# Substitutions in a minibinder against a solute-binding protein

The target is a solute-binding protein family 3/N-terminal domain-containing protein from Alphaproteobacteria.

Target sequence: MLFCLGLFCLSARAESKEVTIGMGNFAPYYIAEGETGIFTDIIAAVFHELPDYEPVFVFGRPNNRLWQDFSRRKVDAVSNLFDSVEVGGCRSDPVFRFRDVAITHVETELSLQKIEDLKGLNIIAFQGAKEFFGPEFSSIAQESIFSVASEPGVQAQALWDGRVDVSVGDLFIFLNSLKKISGNDASASMFKIHDILPVVYSRMGFWDDRLCAEFNRALQKIKDNGEYEKIYDRYLRLLGVEANLGS

Starting binder: MEELKEFVEELLEEYEETGELEDFVLQPVRDADGEVVIVLSPGNLGEYQPYSDSYVIPPDLDFDFDDFDFDDDEDEDEDLIAFLRALLEALE

The predicted pose of the binder on its target:
């Protein structure tokens, strides 16, 4: 052992444990190219506080297969684990925030203050939204013209084309789709955001209970120091929508 | 078409291997042109799955969805298996 001063000091230095983490496939939360995205950056920030562990991201799985890979032990951990999903392991504290909103064209001058204000509108939403948001939303959908989009781009396109009155779904997914449709910049100023839907969280799943507990502590650190919210804010800016989202 | 066929085959193979049918959703949705198409998706409607995989059932397929009873009774697996087998045959 040559320079073992380095060698197993090296061992001590280098004995971070690799943790394979199942990652989804929907931008801007997961971006495989460059290993970025909102959820990726949150996990990376948390693991930066955990020098004994090295995250290895495995991208490209849709939600149901993501959870199957974890359940079958193909990965050490999984992201985007919802409480309704029946798998084993340790579930972290809530990590991954979805911001579901109602979005209208500014020219309609609609002011939506609560879910009940959706009644009678022409609504487009994501698959399962009616069931997920529960009986109140489902009842309103029944009293409205209600459509389900085949994919995220369809919601943004339908609103862009004036085919619907309101789009209901995640803000960041909508803005990402809008950027693709506009081909240029800031078409988001044509739309008004209404925060009338509940916030949804998902979690990490781990097979290692000690890592799960350490993750929760590190997560709290990045929430307390403001880094968690800075990640979300950074992606709003990247999507070309800064101070005018609060309207 | 080929991805839809593969997905249906996966569902049937898992059922044959385990005796359990994995959840899927069949529903009408709007495509990019605003047209209604029927999709088959993994999972179920009660889960938050904003943008899972969806497989369009070709609108010109010679397949009568009305031939299948999807009552929400507890012994639905046999009806769902019959549906999947008929769909697979129509996709040939």
């Amino acid at each position: 052992m040559l320079f073992c001063l380095g060698l197993f000091c090296l061992s001590a230095r280098a004995e971070s444990k690799e943790v394979t983490i199942g990652m989804g496939n929907f931008a801007p939360y997961y971006i495989a190219e460059g290993e970025t995205g909102i959820f990726t950056d949150i996990i990376a920030a948390v693991f930066h506080e955990l020098p004994d562990y090295e995250p290895v991201f495995v991208f490209g799985r849709p939600n149901n297969r993501l959870w199957q890979d974890f359940s079958r032990r193909k990965v050490d951990a999984v992201s985007n684990l919802f409480d309704s999903v029946e798998v084993g392991g340790c579930r972290s504290d809530p990590v991954f925030r979805f911001r579901d909103v109602a979005i209208t064209h500014v020219e309609t001058e609609l002011s939506l203050q609560k879910i009940e204000d959706l009644k009678g509108l022409n609504i487009i939403a994501f698959q399962g939204a009616k069931e997920f948001f529960g009986p109140e939303f489902s009842s309103i959908a029944q009293e409205s013209i209600f459509s389900v989009a085949s994919e995220p781009g369809v919601q943004a396109q339908a609103l862009w084309d004036g085919r619907v009155d309101v789009s209901v779904g995640d803000l960041f997914i909508f803005l990402n789709s809008l950027k693709k449709i506009s081909g240029n910049d800031a078409s988001a100023s044509m739309f008004k955001i209404h925060d009338i839907l509940p916030v949804v969280y998902s979690r990490m799943g781990f097979w290692d209970d000690r890592l799960c507990a350490e993750f929760n502590r590190a997560l709290q650190k990045i929430k307390d120091n403001g880094e968690y919210e800075k990640i979300y804010d950074r992606y709003l800016r990247l999507l070309g929508v800064e101070a005018n989202l609060g309207s | 078409m080929e991805e839809l066929k593969e997905f249906v085959e996966e569902l049937l193979e898992e059922y044959e291997e385990t005796g359990e049918l994995e959840d899927f959703v069949l529903q009408p949705v709007r495509d990019a042109d605003g047209e209604v198409v029927i999709v088959l998706s993994p999972g179920n409607l009660g889960e938050y799955q904003p943008y899972s995989d969806s497989y369009v059932i070709p609108p010109d397929l010679d397949f009568d969805f009305d031939d299948f009873d999807f009552d929400d009774d507890e012994d639905e697996d046999e009806d769902l298996i019959a549906f999947l087998r008929a769909l697979l045959e129509a996709l040939e």

All structures and binding outcomes here are computed predictions, not measurements.

## Pro28Gln and Tyr48Asn

If Pro28Gln and Tyr48Asn are made in the binder, binding is likely to be comparable, so the starting design remains the incumbent. Strand position 28 contributes little either way. Loop residue Tyr48 hydrogen-bonds to target Asp100 in an aromatic pocket lined by Phe82, Phe98, Phe126 and Phe132. Asparagine loses these contacts, but the pose shifts and binder Pro50 reaches target Phe82 and Phe132, perhaps compensating.

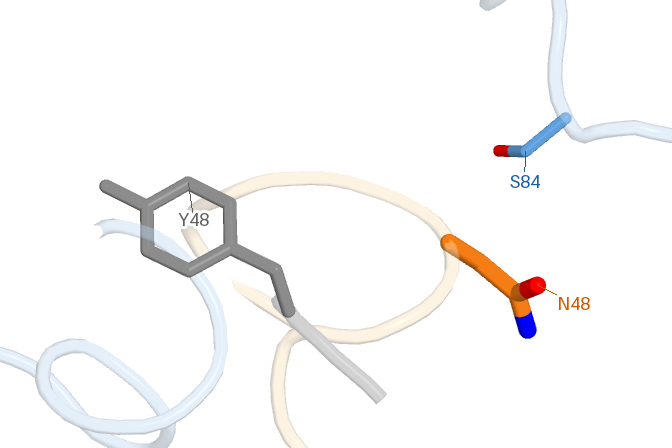
Tyr48Asn near target Ser84, with the old binder laid onto the new pose, the old side chain gray, the new one orange and target residues blue. Dashes in these pictures mark polar contacts in a single prediction; the description keeps to bonds found in a majority of the models.

## Asp31Val and Pro42Tyr

Owing to Asp31Val and Pro42Tyr, the complex is predicted to weaken greatly, and no reliable pose emerges. In the incumbent's strands, Asp31 only grazes the target, while Pro42 rests against target Asn64. Tyrosine may be too bulky there, though either substitution could be responsible.

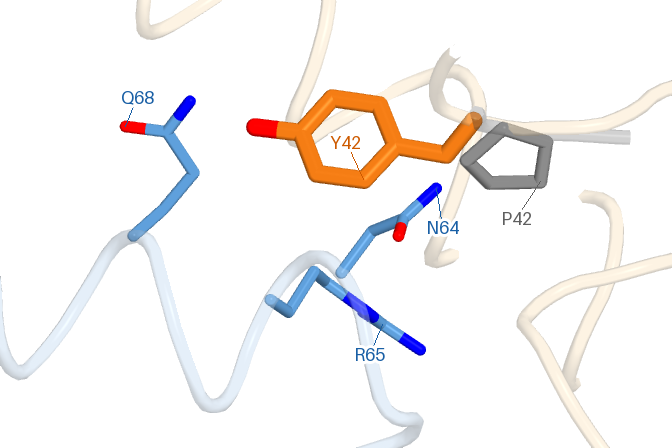
Pro42Tyr with target Asn64, Arg65 and Gln68.

## Tyr48Lys and Gln49Met

Incorporating Tyr48Lys and Gln49Met is expected to reduce affinity sharply, leaving the pose uncertain. The binder gives up its pocket-filling ring and changes a loop neighbor that hardly meets the target. Since the candidate with Asn48 holds its own, losing the ring is an incomplete explanation.

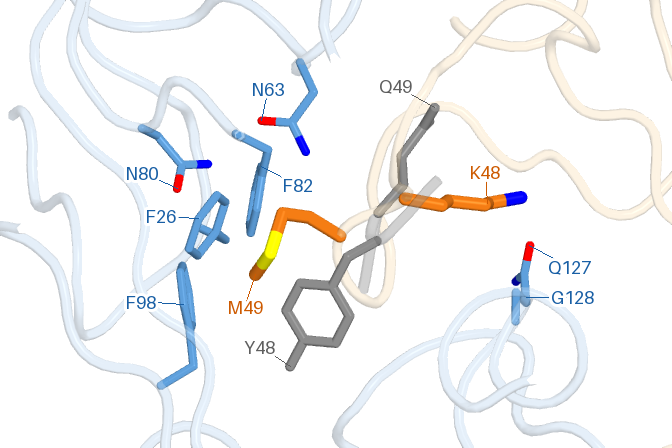
Tyr48Lys and Gln49Met with target Asn63, Phe82, Phe98 and Gln127.

## Tyr48Phe and Pro50Gln

Predicted binding by the Tyr48Phe, Pro50Gln candidate trails that of the incumbent, with no dependable pose. Phenylalanine lacks the hydroxyl that can bond to target Asp100, and glutamine replaces a proline lying against target Phe126. Losing proline's rigidity may also loosen the binder's loop.

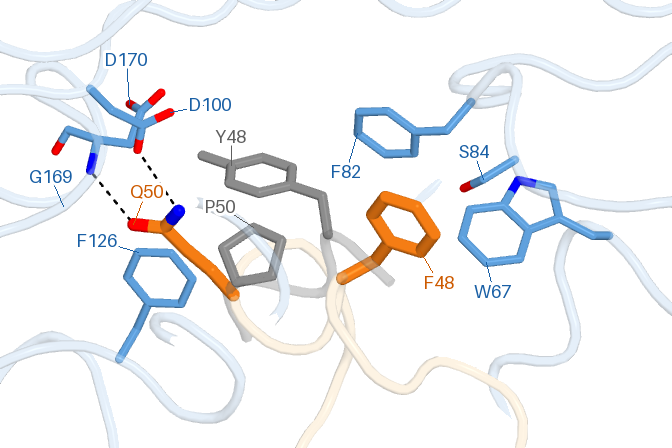
Tyr48Phe and Pro50Gln with target Phe82, Asp100 and Phe126.

## Gln27Glu and Ser41Asp

If Gln27Glu and Ser41Asp are made, binding is likely to be poorer, and the binder cannot be placed with confidence. Both strand residues lie near target Gln127: Gln27 brushes it and Ser41 hydrogen-bonds to it. Two new negative charges may be costly beside this neutral partner.

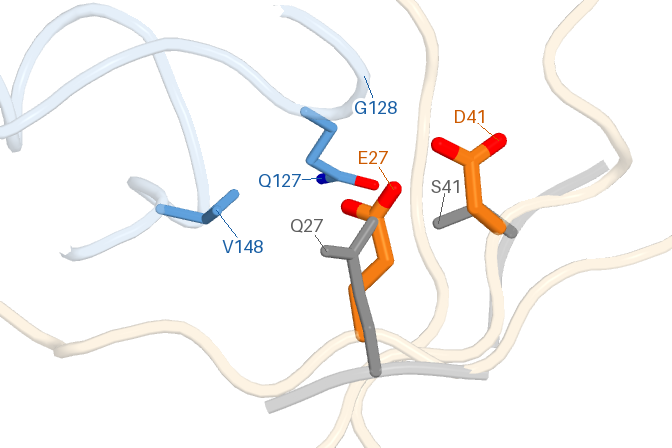
Gln27Glu and Ser41Asp, laid onto the earlier pose, with target Gln127, Gly128 and Val148.

## Val29Phe and Arg30Tyr

With Val29Phe and Arg30Tyr, the modelled complex stays about as strong as before, and the incumbent stands. Binder Phe29 keeps valine's contacts with target Val148 and Ser150 and adds Gln127. Binder Tyr30 trades a hydrogen bond to target Ser147 for packing. Its backbone bonds to target Val148 and Ser150 persist, which may explain the tolerance, as strand pairing relies on main-chain atoms.

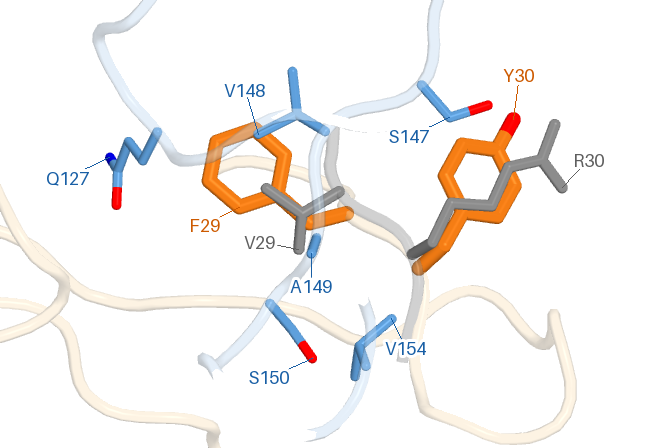
Val29Phe and Arg30Tyr with target Gln127, Ser147, Val148 and Ser150.

## Arg30Glu and Gln49Arg

Incorporating Arg30Glu and Gln49Arg is predicted to boost affinity greatly, and this candidate becomes the incumbent. Binder Glu30 preserves the strand pairing and forms a salt bridge with target Arg163, where arginine offered a like charge.

The pose shifts, and binder Arg49 takes over the aromatic pocket from Tyr48. Unlike the peripheral glutamine, it lies against all four target phenylalanines and forms a salt bridge with target Asp100. Arginine suits such a site because its flat, cationic end can stack on rings while pairing with an acid. Either substitution, or both, may drive the gain.

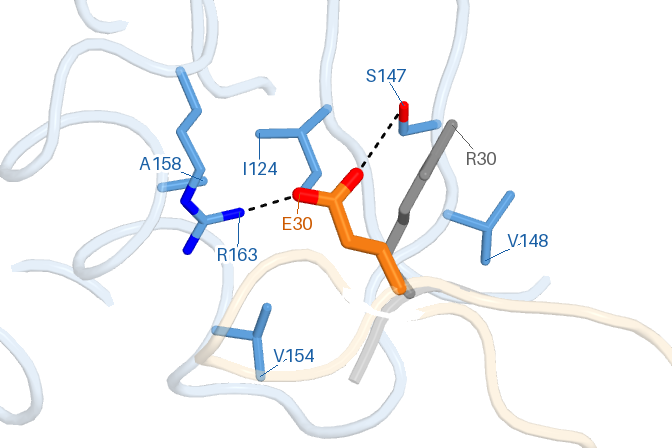
Arg30Glu with target Ser147, Val148 and Arg163.

## Arg49Pro and Asp53Asn

Predicted binding by the Arg49Pro, Asp53Asn candidate falls far behind that of the incumbent. Binder Pro49 still touches target Phe82 and Phe98 but loses the other rings and the Asp100 salt bridge. In the same loop, Asn53 retains hydrogen bonding to the backbone of target Asn63, so losing arginine seems the likelier cause.

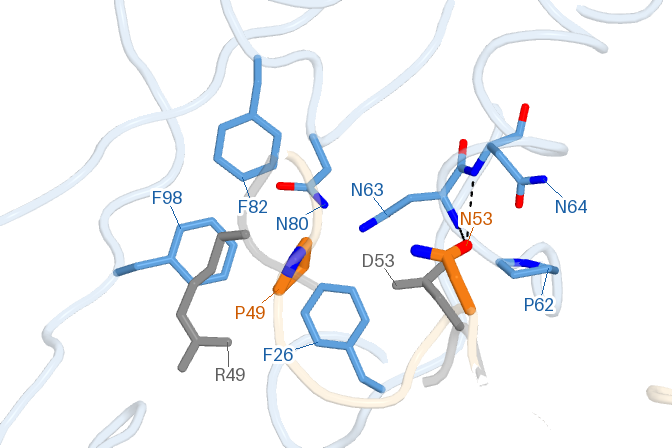
Arg49Pro and Asp53Asn with target Asn63, Asn64, Phe82 and Phe98.

## Tyr51Ala and Ser52Gln

If Tyr51Ala and Ser52Gln are made, binding is likely to be better, and both are carried forward. Binder Tyr51 lies against target Phe26, Phe98, Asp170 and Ile173, whereas alanine only skims target Phe126 and Gln127. Binder Gln52 reaches target Pro152 more fully than serine does. The contacts do not readily explain the gain; a smaller residue 51 may let the loop settle.

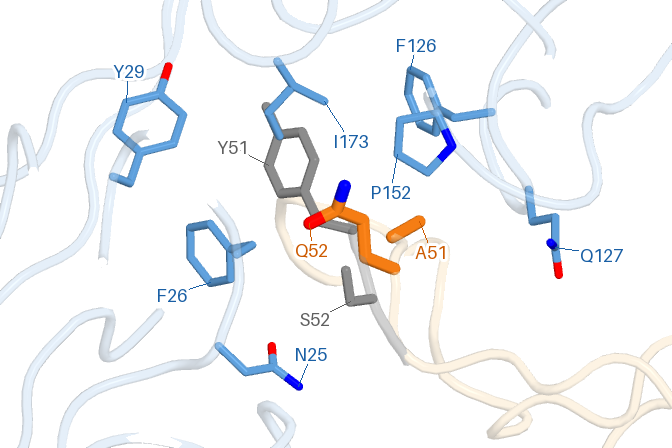
Tyr51Ala and Ser52Gln with target Phe26, Phe126, Pro152 and Ile173.

## Ala32Pro and Arg49Ser

Owing to Ala32Pro and Arg49Ser, the modelled complex weakens severely. Loop residue Ala32 makes a backbone hydrogen bond to target Arg163; proline loses it and instead meets target Ile124, Ser147 and Val164 as the pose shifts. Binder Ser49, short and uncharged, gives up the pocket packing and the salt bridge to target Asp100.

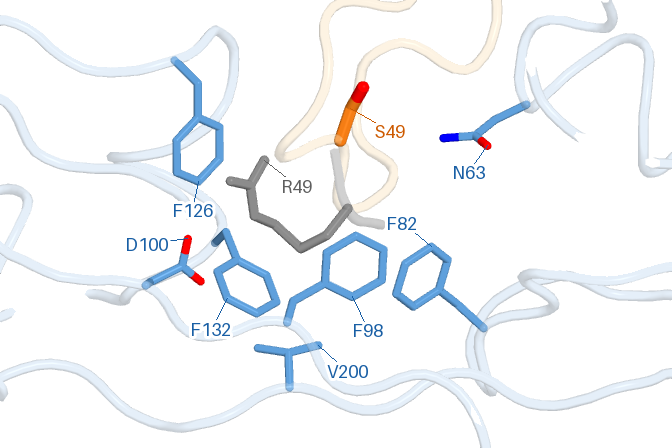
Arg49Ser with target Phe82, Phe98, Asp100, Phe126 and Phe132.

## Leu11Glu and Ala32Glu

Incorporating Leu11Glu and Ala32Glu is expected to reduce affinity greatly. Binder Glu32 keeps the backbone bond to target Arg163. In the first helix, Glu11 gains a salt bridge to target Arg65, which leucine scarcely contacts, while binder Glu22 loses its own. That exchange hardly explains so large a drop; leucine may support the binder's fold.

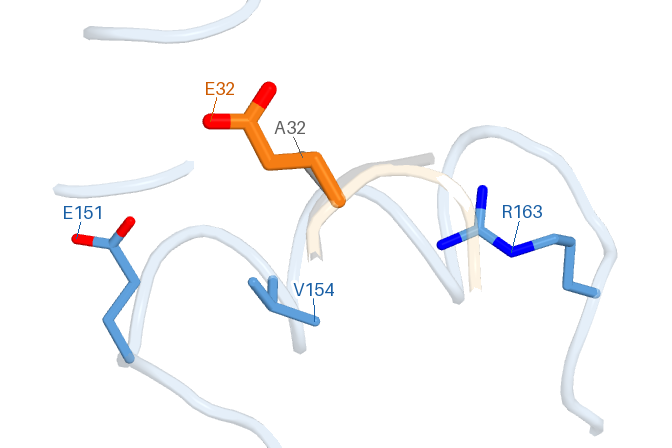
Ala32Glu with target Glu151, Val154 and Arg163.

## Leu11Phe and Gly46Ile

Predicted binding by the Leu11Phe, Gly46Ile candidate lags far behind that of the incumbent, with no trustworthy pose. Neither original residue makes much target contact. Loop residue Gly46 lies near target Gly128, Glu131 and Phe132, where a branched side chain might crowd the surface or restrict the binder's backbone.

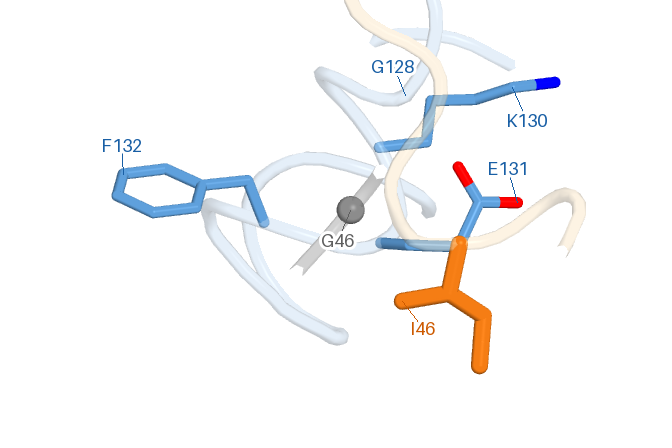
Gly46Ile, laid onto the earlier pose, with target Gly128, Glu131 and Phe132.

## Gly46Tyr and Tyr48Lys

If Gly46Tyr and Tyr48Lys are made, binding is likely to be much poorer. Binder Tyr46 gains no firm contact. The incumbent's Tyr48 now rests on target Asn63, Trp67 and Phe82, which lysine only brushes. Hydrogen bonds from binder Glu47 to target Ser84 and from binder Asp53 to target Asn63 also disappear, suggesting a disturbed loop.

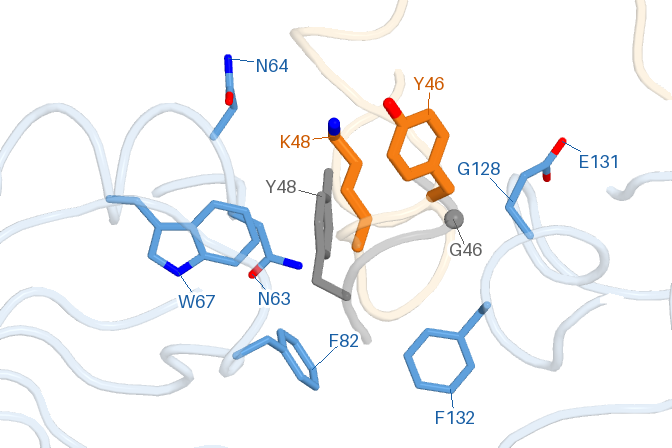
Gly46Tyr and Tyr48Lys with target Asn63, Trp67, Phe82 and Phe132.

## Leu11Gln and Asn44Val

Owing to Leu11Gln and Asn44Val, the complex is predicted to weaken markedly, and its pose is unresolved. Valine's side chain cannot reproduce the hydrogen bond from loop residue Asn44 to target Asn64. Every Leu11 replacement also fares badly, consistent with a structural role, though each comes with another substitution.

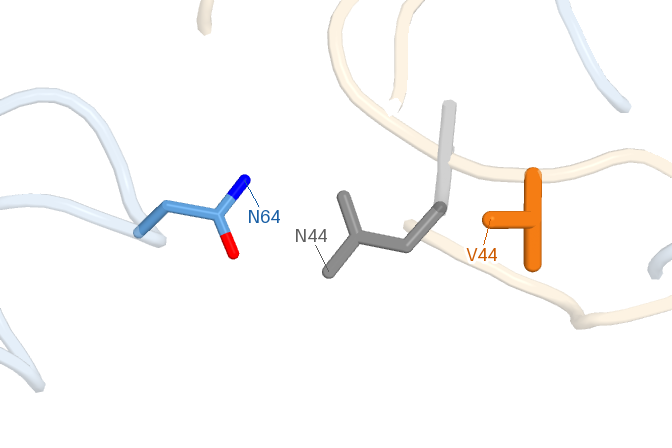
Asn44Val, laid onto the earlier pose, with target Asn64.

## Ala32Pro and Arg49Asn

Incorporating Ala32Pro and Arg49Asn is predicted to cut affinity steeply. Binder Pro32 again loses the backbone bond to target Arg163, and the pose shifts. Like serine, binder Asn49 neither fills the pocket nor pairs with target Asp100. Both candidates carry Pro32, so the cost of losing arginine is not isolated.

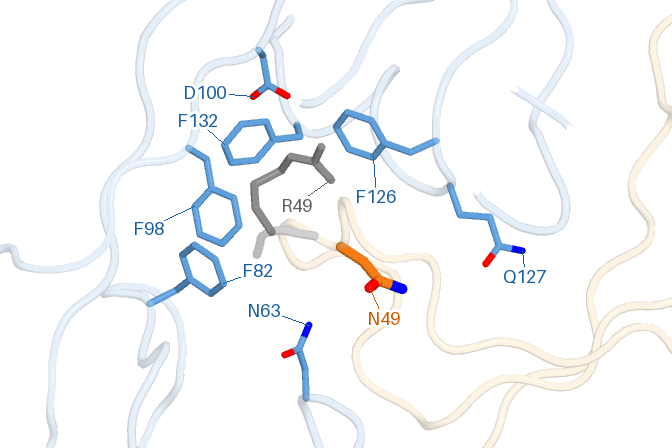
Arg49Asn with target Phe82, Phe98, Asp100, Phe126 and Phe132.

## Val29Ala and Gln52Ser

Predicted binding by the Val29Ala, Gln52Ser candidate surpasses that of the incumbent, and both substitutions are kept. Binder Ala29 retains contact with target Ser150 but loses Val148 and Ala149, while the restored Ser52 only grazes target Pro152. These reduced contacts do not explain the improvement, although smaller side chains might allow a closer fit.

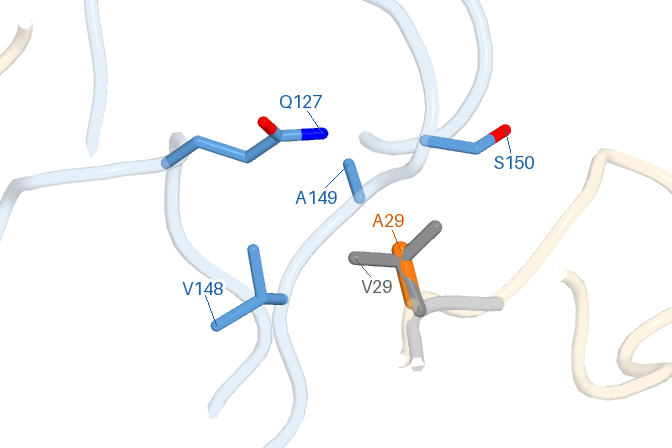
Val29Ala with target Gln127, Val148, Ala149 and Ser150.

## What the predictions favor

This last candidate is the best overall, with a confidently modelled interface and far better predicted binding than the start. Its net substitutions are Val29Ala, Arg30Glu, Gln49Arg and Tyr51Ala.

Final binder: MEELKEFVEELLEEYEETGELEDFVLQPAEDADGEVVIVLSPGNLGEYRPASDSYVIPPDLDFDFDDFDFDDDEDEDEDLIAFLRALLEALE

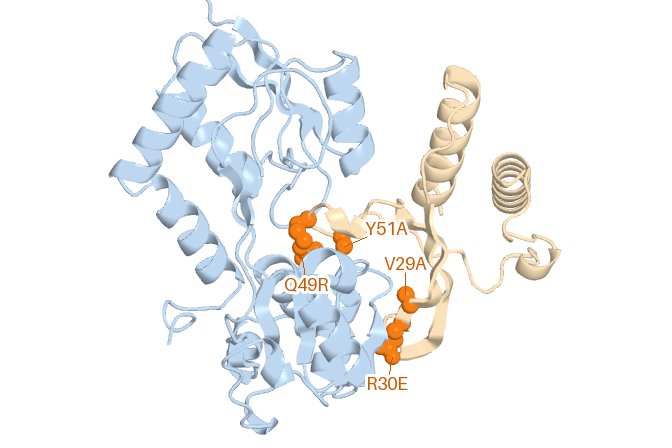
The final complex, with the target pale blue, the binder pale orange and side chains that differ from the start as orange spheres.

The predictions favor arginine at binder position 49, among the target's phenylalanines and paired with Asp100. Beside it, binder Tyr48 covers target Trp67 and Phe82, and binder Pro50 meets target Phe26, Phe98 and Ile173. They also favor backbone pairing from binder position 30 to target Val148 and Ser150. Glutamate suits that position, although its salt bridge to target Arg163 is absent from the final model.

Around these anchors, the favored binder has small residues at 29, 32, 51 and 52. Its polar Ser41 and Ser54 bond to target Gln127, its Asn44 to target Asn64, and its Asp53 to target Asn63. Its acidic Glu10, Glu14 and Glu22 pair with the target's basic patch of Arg61, Arg65 and Arg72.

With the caution that all substitutions come in pairs, the predictions argue against shortening Arg49, enlarging Gly46 or Ala32, placing lysine at 48, or replacing Leu11.